Designing a minibinder against a Nocardiaceae 2Fe-2S protein

The target was a 2Fe-2S iron-sulfur cluster-binding protein from Nocardiaceae.

Target sequence: MPIITVLPLGVKIEVEEGKSVFHAAVEAGYRWPTVCQGLGSCRTCYMQVVEGADGFEEPDDWEQEGLEDLENTVGGVHAGVRLACQALVCGEATVRKTGVKPPASGD

Starting binder sequence: SLLTMMLRKRAIRIVRRMVSYALKEADEPEVRRDFIMLSKAYIRRIRRWNSRELRAEISRLEKPLRELEANQ

Predicted starting complex, target first:
């Protein structure tokens, strides 16, 4: 099972191949900054791939549309930007997303 | 059409939520700046739809967004 490291929080999240890091993070109880809850329509889930870009499948048309919308704001695929809810994991990687919060303690 | 109306309502909801996130949920300056920036980019994109309804809603969001930027 691929492991995705999320910076700056510094956590390692196990992500089934063919799933996104966003959905795996939410399943594990992390809070990922977003307003569309993983639909890809708001683009707020975007992340920067720091290492291991080949650990993600290539963007499909829907993700690519979102990345083009972000290009002049945060950079596009050229700068390593992916939508965390749309990019499907196929290998190891390290990503950066500020504001990811750990699961609440005390469960 | 009904589909177009639904897309406009969704767009309004999304942009309102992004601005609200910047106001209420973003507890770090970098995250707040990020959501402000993304809100502006989203507004710029949907403004191209040339919808009078969307322009009205965008106008209502401009003041909160300017205040957020000024307080950074």
């Amino acid at each position: 099972m691929p492991i995705i490291t999320v910076l700056p929080l510094g956590v390692k999240i196990e992500v089934e191949e063919g799933k996104s890091v966003f959905h795996a993070a939410v399943e594990a109880g992390y809070r990922w900054p977003t307003v569309c809850q993983g639909l890809g329509s708001c683009r707020t889930c975007y992340m920067q791939v720091v290492e291991g870009a080949d650990g993600f499948e290539e963007p499909d048309d829907w993700e690519q549309e979102g990345l083009e919308d972000l290009e002049n704001t945060v950079g596009g695929v050229h700068a390593g930007v992916r939508l965390a809810c749309q990019a499907l994991v196929c290998g190891e990687a390290t990503v950066r997303k500020t504001g990811v919060k750990p699961p609440a303690s005390g469960d | 059409s009904l589909l177009t109306m639904m897309l406009r309502k969704r767009a309004i909801r999304i942009v309102r939520r992004m601005v609200s996130y910047a106001l209420k949920e973003a507890d770090e300056p970098e995250v707040r700046r990020d959501f402000i920036m993304l809100s502006k980019a989203y507004i710029r994109r949907i403004r191209r739809w040339n919808s009078r309804e969307l322009r009205a809603e965008i106008s209502r969001l401009e003041k909160p967004l300017r205040e957020l930027e000024a307080n950074q």

All structures and effects on binding described here were computed, and none has been tested experimentally.

The first candidate carried the binder edits Arg17Lys, Phe35Tyr and Tyr42Leu. Arg17 had rested on target Val35 and Phe35 on target Pro33 and Thr44, while Tyr42 grazed target Ser41. Computed binding went down sharply, and the starting sequence remained the working design. The candidate could not be placed reliably on the target, so no contacts explained the loss.

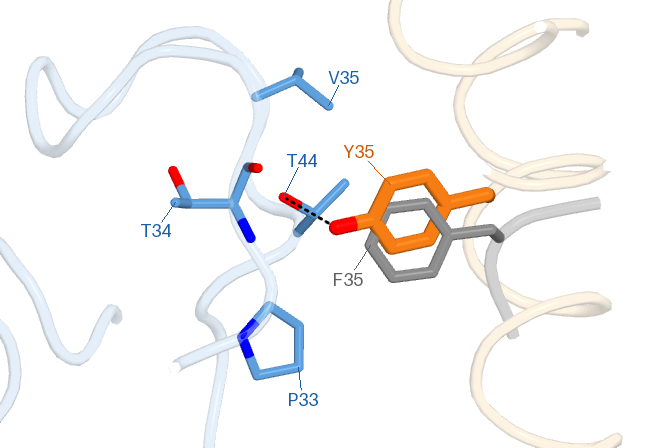
Binder edit Phe35Tyr, with the old side chain gray, the new one orange, and target Pro33, Thr34, Val35 and Thr44 blue. Only one of the repeated predictions is pictured each time, with dashes for its possible hydrogen bonds; some don't hold up in repeat predictions, and the text doesn't count them.

Glu25Asp shortened a side chain in the binder's first helix that had only brushed target Arg31. Predicted binding was essentially unchanged, and the edit was not kept. Aspartate brushed the same arginine, so keeping the charge at a marginal contact probably changed little.

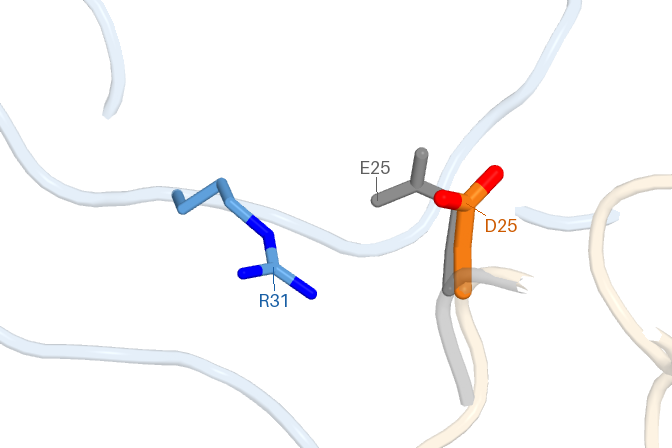
Binder edit Glu25Asp beside target Arg31.

Next came Ile14Phe, Asp34Trp and Arg45His. Ile14 had touched target Ser41 and Cys42, Asp34 had hydrogen-bonded to target Tyr46, and Arg45 had formed a salt bridge with target Asp69. The predicted effect was strongly negative. No dependable binding arrangement emerged; added bulk and lost polar pairings were both plausible causes.

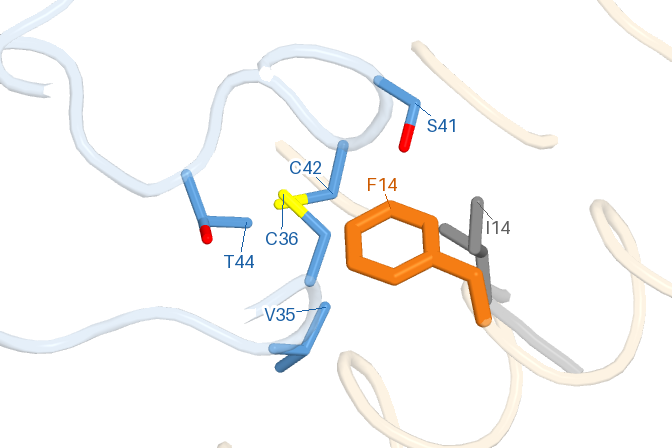
Binder edit Ile14Phe, laid onto the working design's pose, near target Val35, Ser41 and Cys42.

Another candidate joined Arg45His to Tyr21Leu and Leu38Tyr. Besides the arginine's salt bridge, this involved Tyr21's contact with target Pro33 and Val35, and Leu38's with target Thr44 and Tyr46. It was expected to be a much weaker binder. Its position on the target was uncertain, and no single edit could be blamed.

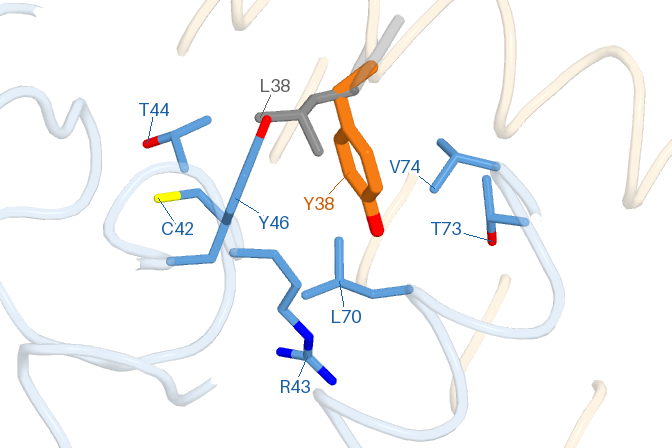
Binder edit Leu38Tyr among target Thr44, Tyr46, Leu70, Thr73 and Val74.

Pro29Glu replaced a proline at the start of the binder's second helix that had no consistent contact with the target. Computed binding went up greatly, and this became the working design. Glu29 made no lasting contact either, but the binder shifted. Its Met18 moved from target Thr44 to Cys36, and its Val19 and Ala22 reached target Val35, while its Ile14 left target Cys42 and its Arg17 left target Val35. The benefit was presumably indirect: proline restricts the backbone, and replacing it may have let the helices settle differently.

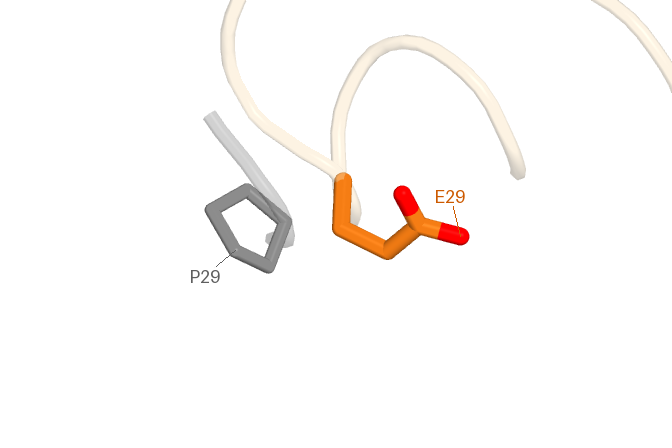
Binder edit Pro29Glu, with no target residue near enough to draw.

On that background, Leu38Tyr, Arg60Trp and Pro64Asp were tried together. Leu38 had nestled among target Thr44, Tyr46, Leu70, Thr73 and Val74. In the binder's third helix, Arg60 had touched target Leu39, and Pro64 target Gln37. The predicted effect was large and negative. Each new residue kept the same partners, so the contacts did not explain it. Tyrosine may have been too large or polar for that mostly hydrophobic patch, but it was not tested alone.

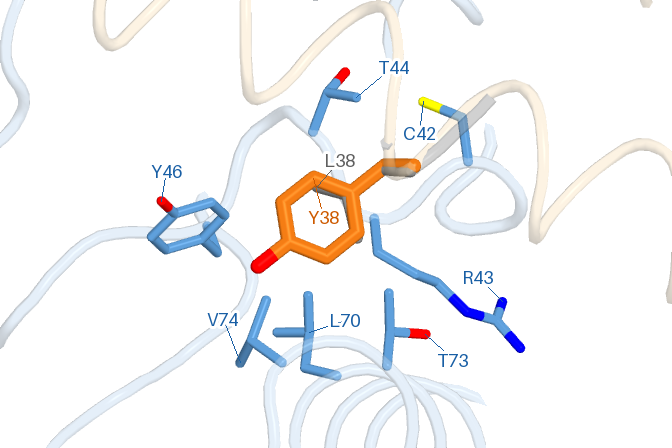
Binder edit Leu38Tyr facing target Thr44, Tyr46, Leu70, Thr73 and Val74.

The next edits were Ala22Glu, Phe35Met and Tyr42Trp. Ala22 had touched target Val35, Phe35 had covered target Pro33, Thr34, Val35 and Thr44, and Tyr42 had lain against target Ser41 and Cys42. Computed binding stayed about level, and the working design was retained. Glu22 met target Thr34 and hydrogen-bonded to target Gln37, and Trp42 added target Val35 and Cys36, but Met35 kept only target Val35. Gains from the broader tryptophan ring may have offset coverage lost with the phenylalanine.

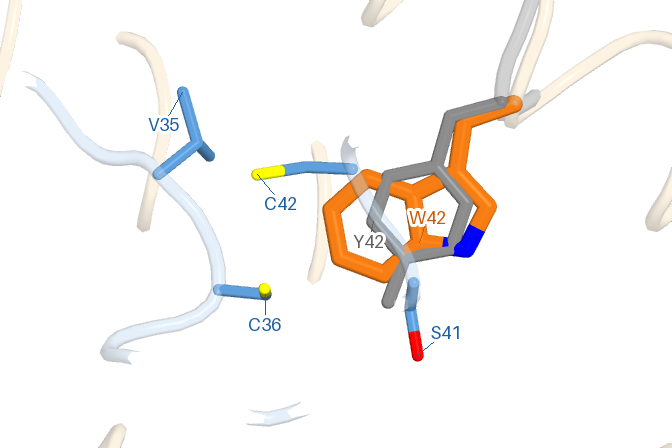
Binder edit Tyr42Trp with target Val35, Cys36, Ser41 and Cys42.

Ala22Phe, Glu28Tyr and Glu57His followed. Ala22 had sat on target Val35, Glu28 had touched target Thr98 and paired with target Lys101, and Glu57 had hydrogen-bonded to target Ser41. This candidate was expected to be a far weaker binder. Phe22 lay against target Thr34, Tyr28 kept only target Thr98, and His57 touched target Leu39 and Ser41 without the hydrogen bond. Binder Arg45 also lost its bridge to target Asp69, so missing charge pairs were a likely contributor.

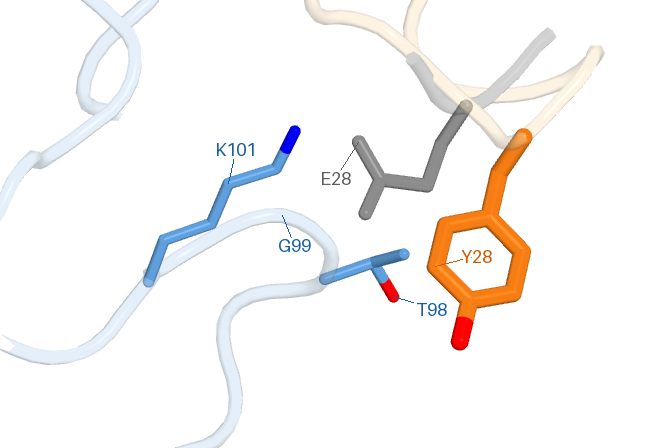
Binder edit Glu28Tyr near target Thr98, Gly99 and Lys101.

Val19Leu, Ala41Thr and Arg45Tyr were then combined. Val19 had contacted target Val35, and Ala41 target Thr73. Arg45 had bridged to target Asp69 and hydrogen-bonded to the backbone of target Ser41, despite lying against the like-charged target Arg43. Computed binding dropped steeply, with no trustworthy placement. Tyrosine cannot supply arginine's positive charge, which may have mattered, although crowding from the other edits was also possible.

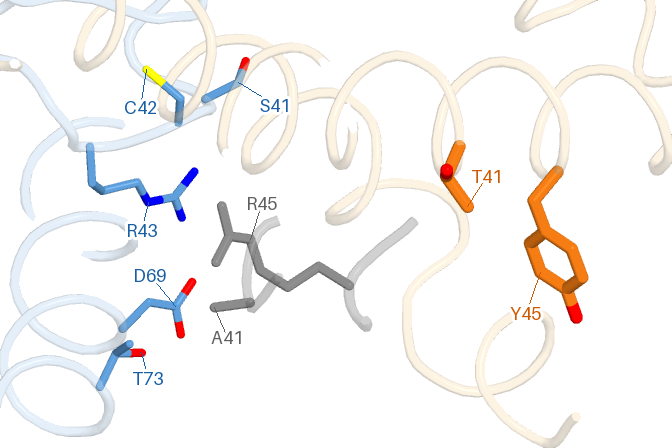
Binder edits Arg45Tyr and Ala41Thr, laid onto the working design's pose, with target Ser41, Arg43, Asp69 and Thr73.

Ala22Thr alone altered the small binder residue resting on target Val35. The predicted effect was roughly neutral, and alanine stayed. Threonine only skimmed target Thr34, Val35 and Gln37, suggesting that a modest polar group was tolerated without adding much.

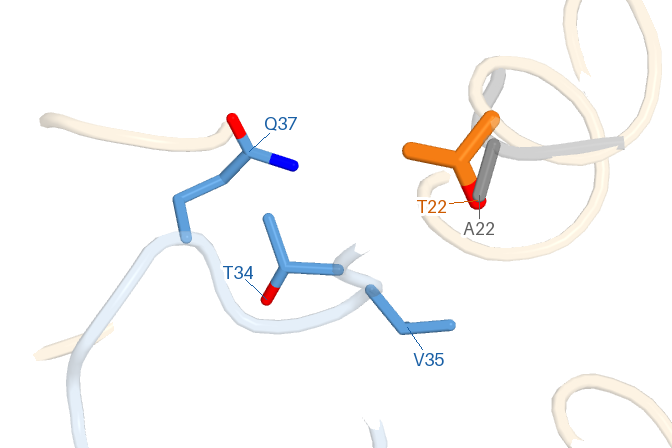
Binder edit Ala22Thr beside target Thr34, Val35 and Gln37.

Ala22Ile changed the same contact with target Val35. Computed binding went down by a wide margin. Isoleucine still touched that valine, but binder Met18 lost target Cys36 and binder Val31 lost target Pro33, although binder Tyr42 gained a hydrogen bond to target Ser41. A bulky hydrophobic group here may have disturbed the neighboring fit. Size alone seemed an insufficient reason, since flexible, polar glutamate had been tolerated in combination.

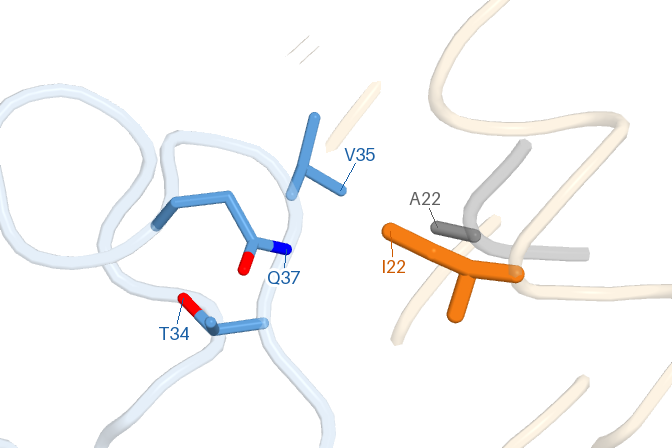
Binder edit Ala22Ile beside target Thr34, Val35 and Gln37.

Phe35Leu came with Glu57Ser and Pro64Phe. The original residues had provided, respectively, the ring over target Pro33 to Val35 and Thr44, a hydrogen bond to target Ser41, and contact with target Gln37. The predicted effect was heavily negative. With no reliable complex to inspect, loss of the flat aromatic surface at binder position 35 was only one possible explanation.

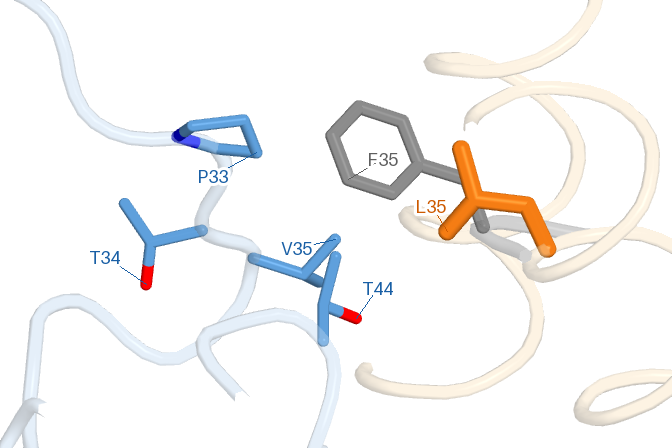
Binder edit Phe35Leu with target Pro33, Thr34, Val35 and Thr44.

Phe35Leu was also combined with Glu28Ala and Arg45Phe, changing that same ring and the binder residues paired with target Lys101 and Asp69. A much weaker binder was expected. This one could not be positioned with confidence either. Neither alanine nor phenylalanine can form a salt bridge, so lost charge complementarity may have contributed.

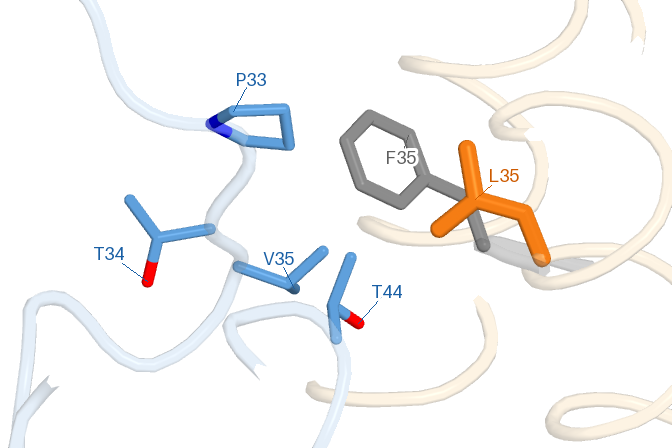
Binder edit Phe35Leu near target Pro33, Thr34, Val35 and Thr44.

Asp27Leu, Asp34His and Glu57Trp replaced acidic binder residues that had engaged target Lys101, Tyr46 and Ser41, respectively. Computed binding fell substantially. Leu27 had no persistent partner and Trp57 only grazed target Leu39 and Ser41, whereas His34 kept the hydrogen bond to target Tyr46 and touched target Val74. Binder Met18 lost target Cys36, and binder Val19 and Ala22 lost target Val35. Both the missing polar contacts and this rearrangement could have been costly.

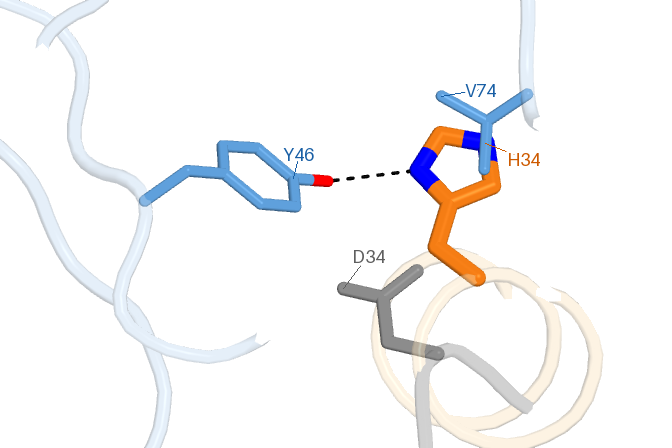
Binder edit Asp34His with target Tyr46 and Val74.

Another candidate brought together Glu25Asp, Phe35Tyr and Tyr42Trp. Glu25 had just reached target Arg31, Phe35 had covered target Pro33 to Val35 and Thr44, and Tyr42 had met target Ser41 and Cys42. The predicted effect was positive, and all three edits joined the working design. Asp25 made a backbone hydrogen bond with target Arg31. Tyr35 preserved the ring's contacts and added a hydrogen bond to the backbone of target Thr34, while Trp42 spread across target Val35, Cys36, Ser41 and Cys42.

These gains apparently outweighed the loss of binder Asp27's salt bridge to target Lys101 and of contacts from binder Val19 and Arg60. No edit could take sole credit. Each had appeared in an earlier candidate that brought no predicted gain, so their value probably depended on the surrounding sequence.

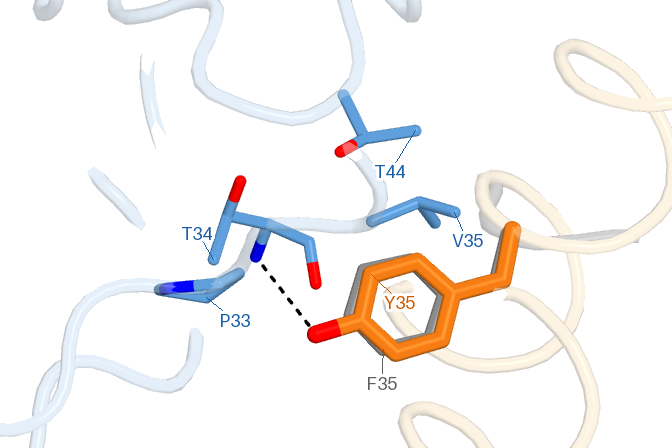
Binder edit Phe35Tyr against target Pro33, Thr34, Val35 and Thr44.

Met37Ser, Leu38Tyr and Trp42Met were tried next. Met37 had leaned on target Thr73 and Val74, Leu38 had occupied the adjoining patch around target Tyr46 and Leu70, and Trp42 had covered the target loop around Cys36 and Cys42. Computed binding went far down, and no convincing complex emerged. Reduced hydrophobic coverage was a plausible cause, as was Leu38Tyr, which appeared only in candidates with large predicted losses.

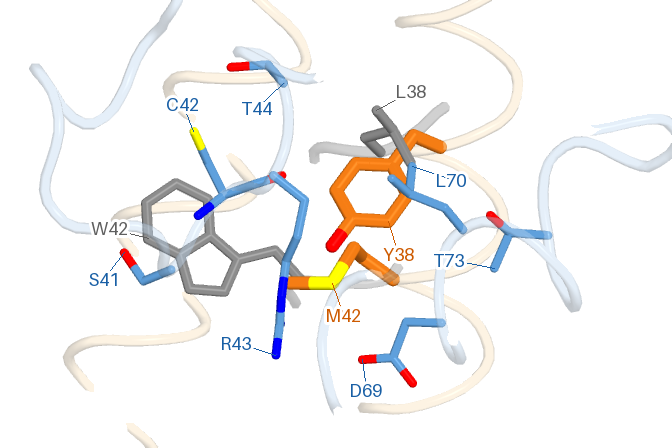
Binder edits Leu38Tyr and Trp42Met near target Ser41, Cys42, Thr44, Leu70 and Thr73.

The best design overall carried Glu25Asp, Pro29Glu, Phe35Tyr and Tyr42Trp. Its interface was modeled with confidence, and it was expected to be a much stronger binder than the starting sequence.

Final binder sequence: SLLTMMLRKRAIRIVRRMVSYALKDADEEEVRRDYIMLSKAWIRRIRRWNSRELRAEISRLEKPLRELEANQ

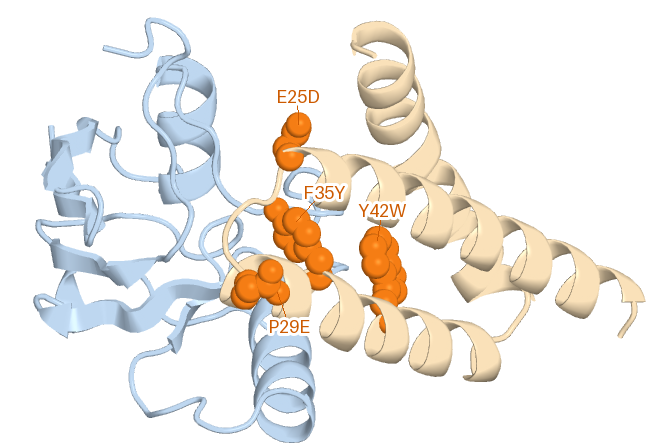
The final complex, with the target pale blue, the binder pale orange and the side chains that differ from the start as orange spheres.

The predictions favored an interface carried mainly by the binder's second helix. Aromatic residues at binder positions 35 and 42 covered the target's loop residues between Pro33 and Thr44, with tyrosine and tryptophan in the best combination. Loops often leave backbone groups free for hydrogen bonding, which may be why tyrosine suited position 35 there. Binder Leu38, flanked by Met37 and Ala41, supplied nonaromatic hydrophobic contact around target Tyr46, Leu70, Thr73 and Val74, and binder Met18 met target Val35 and Cys36.

Around that center, the favored design kept matched polar partners: binder Glu28 with target Lys101, binder Glu30 with target Thr98, binder Asp34 with target Tyr46, binder Arg45 with target Asp69, and binder Glu57 with target Ser41. The clearest single-edit preferences were glutamate over proline at binder position 29, away from direct contact, and alanine or threonine over isoleucine at position 22. The predictions also argued against tyrosine at binder position 38, leucine at 35, and removing the charges at 28, 45 or 57, although those warnings rested on combined edits.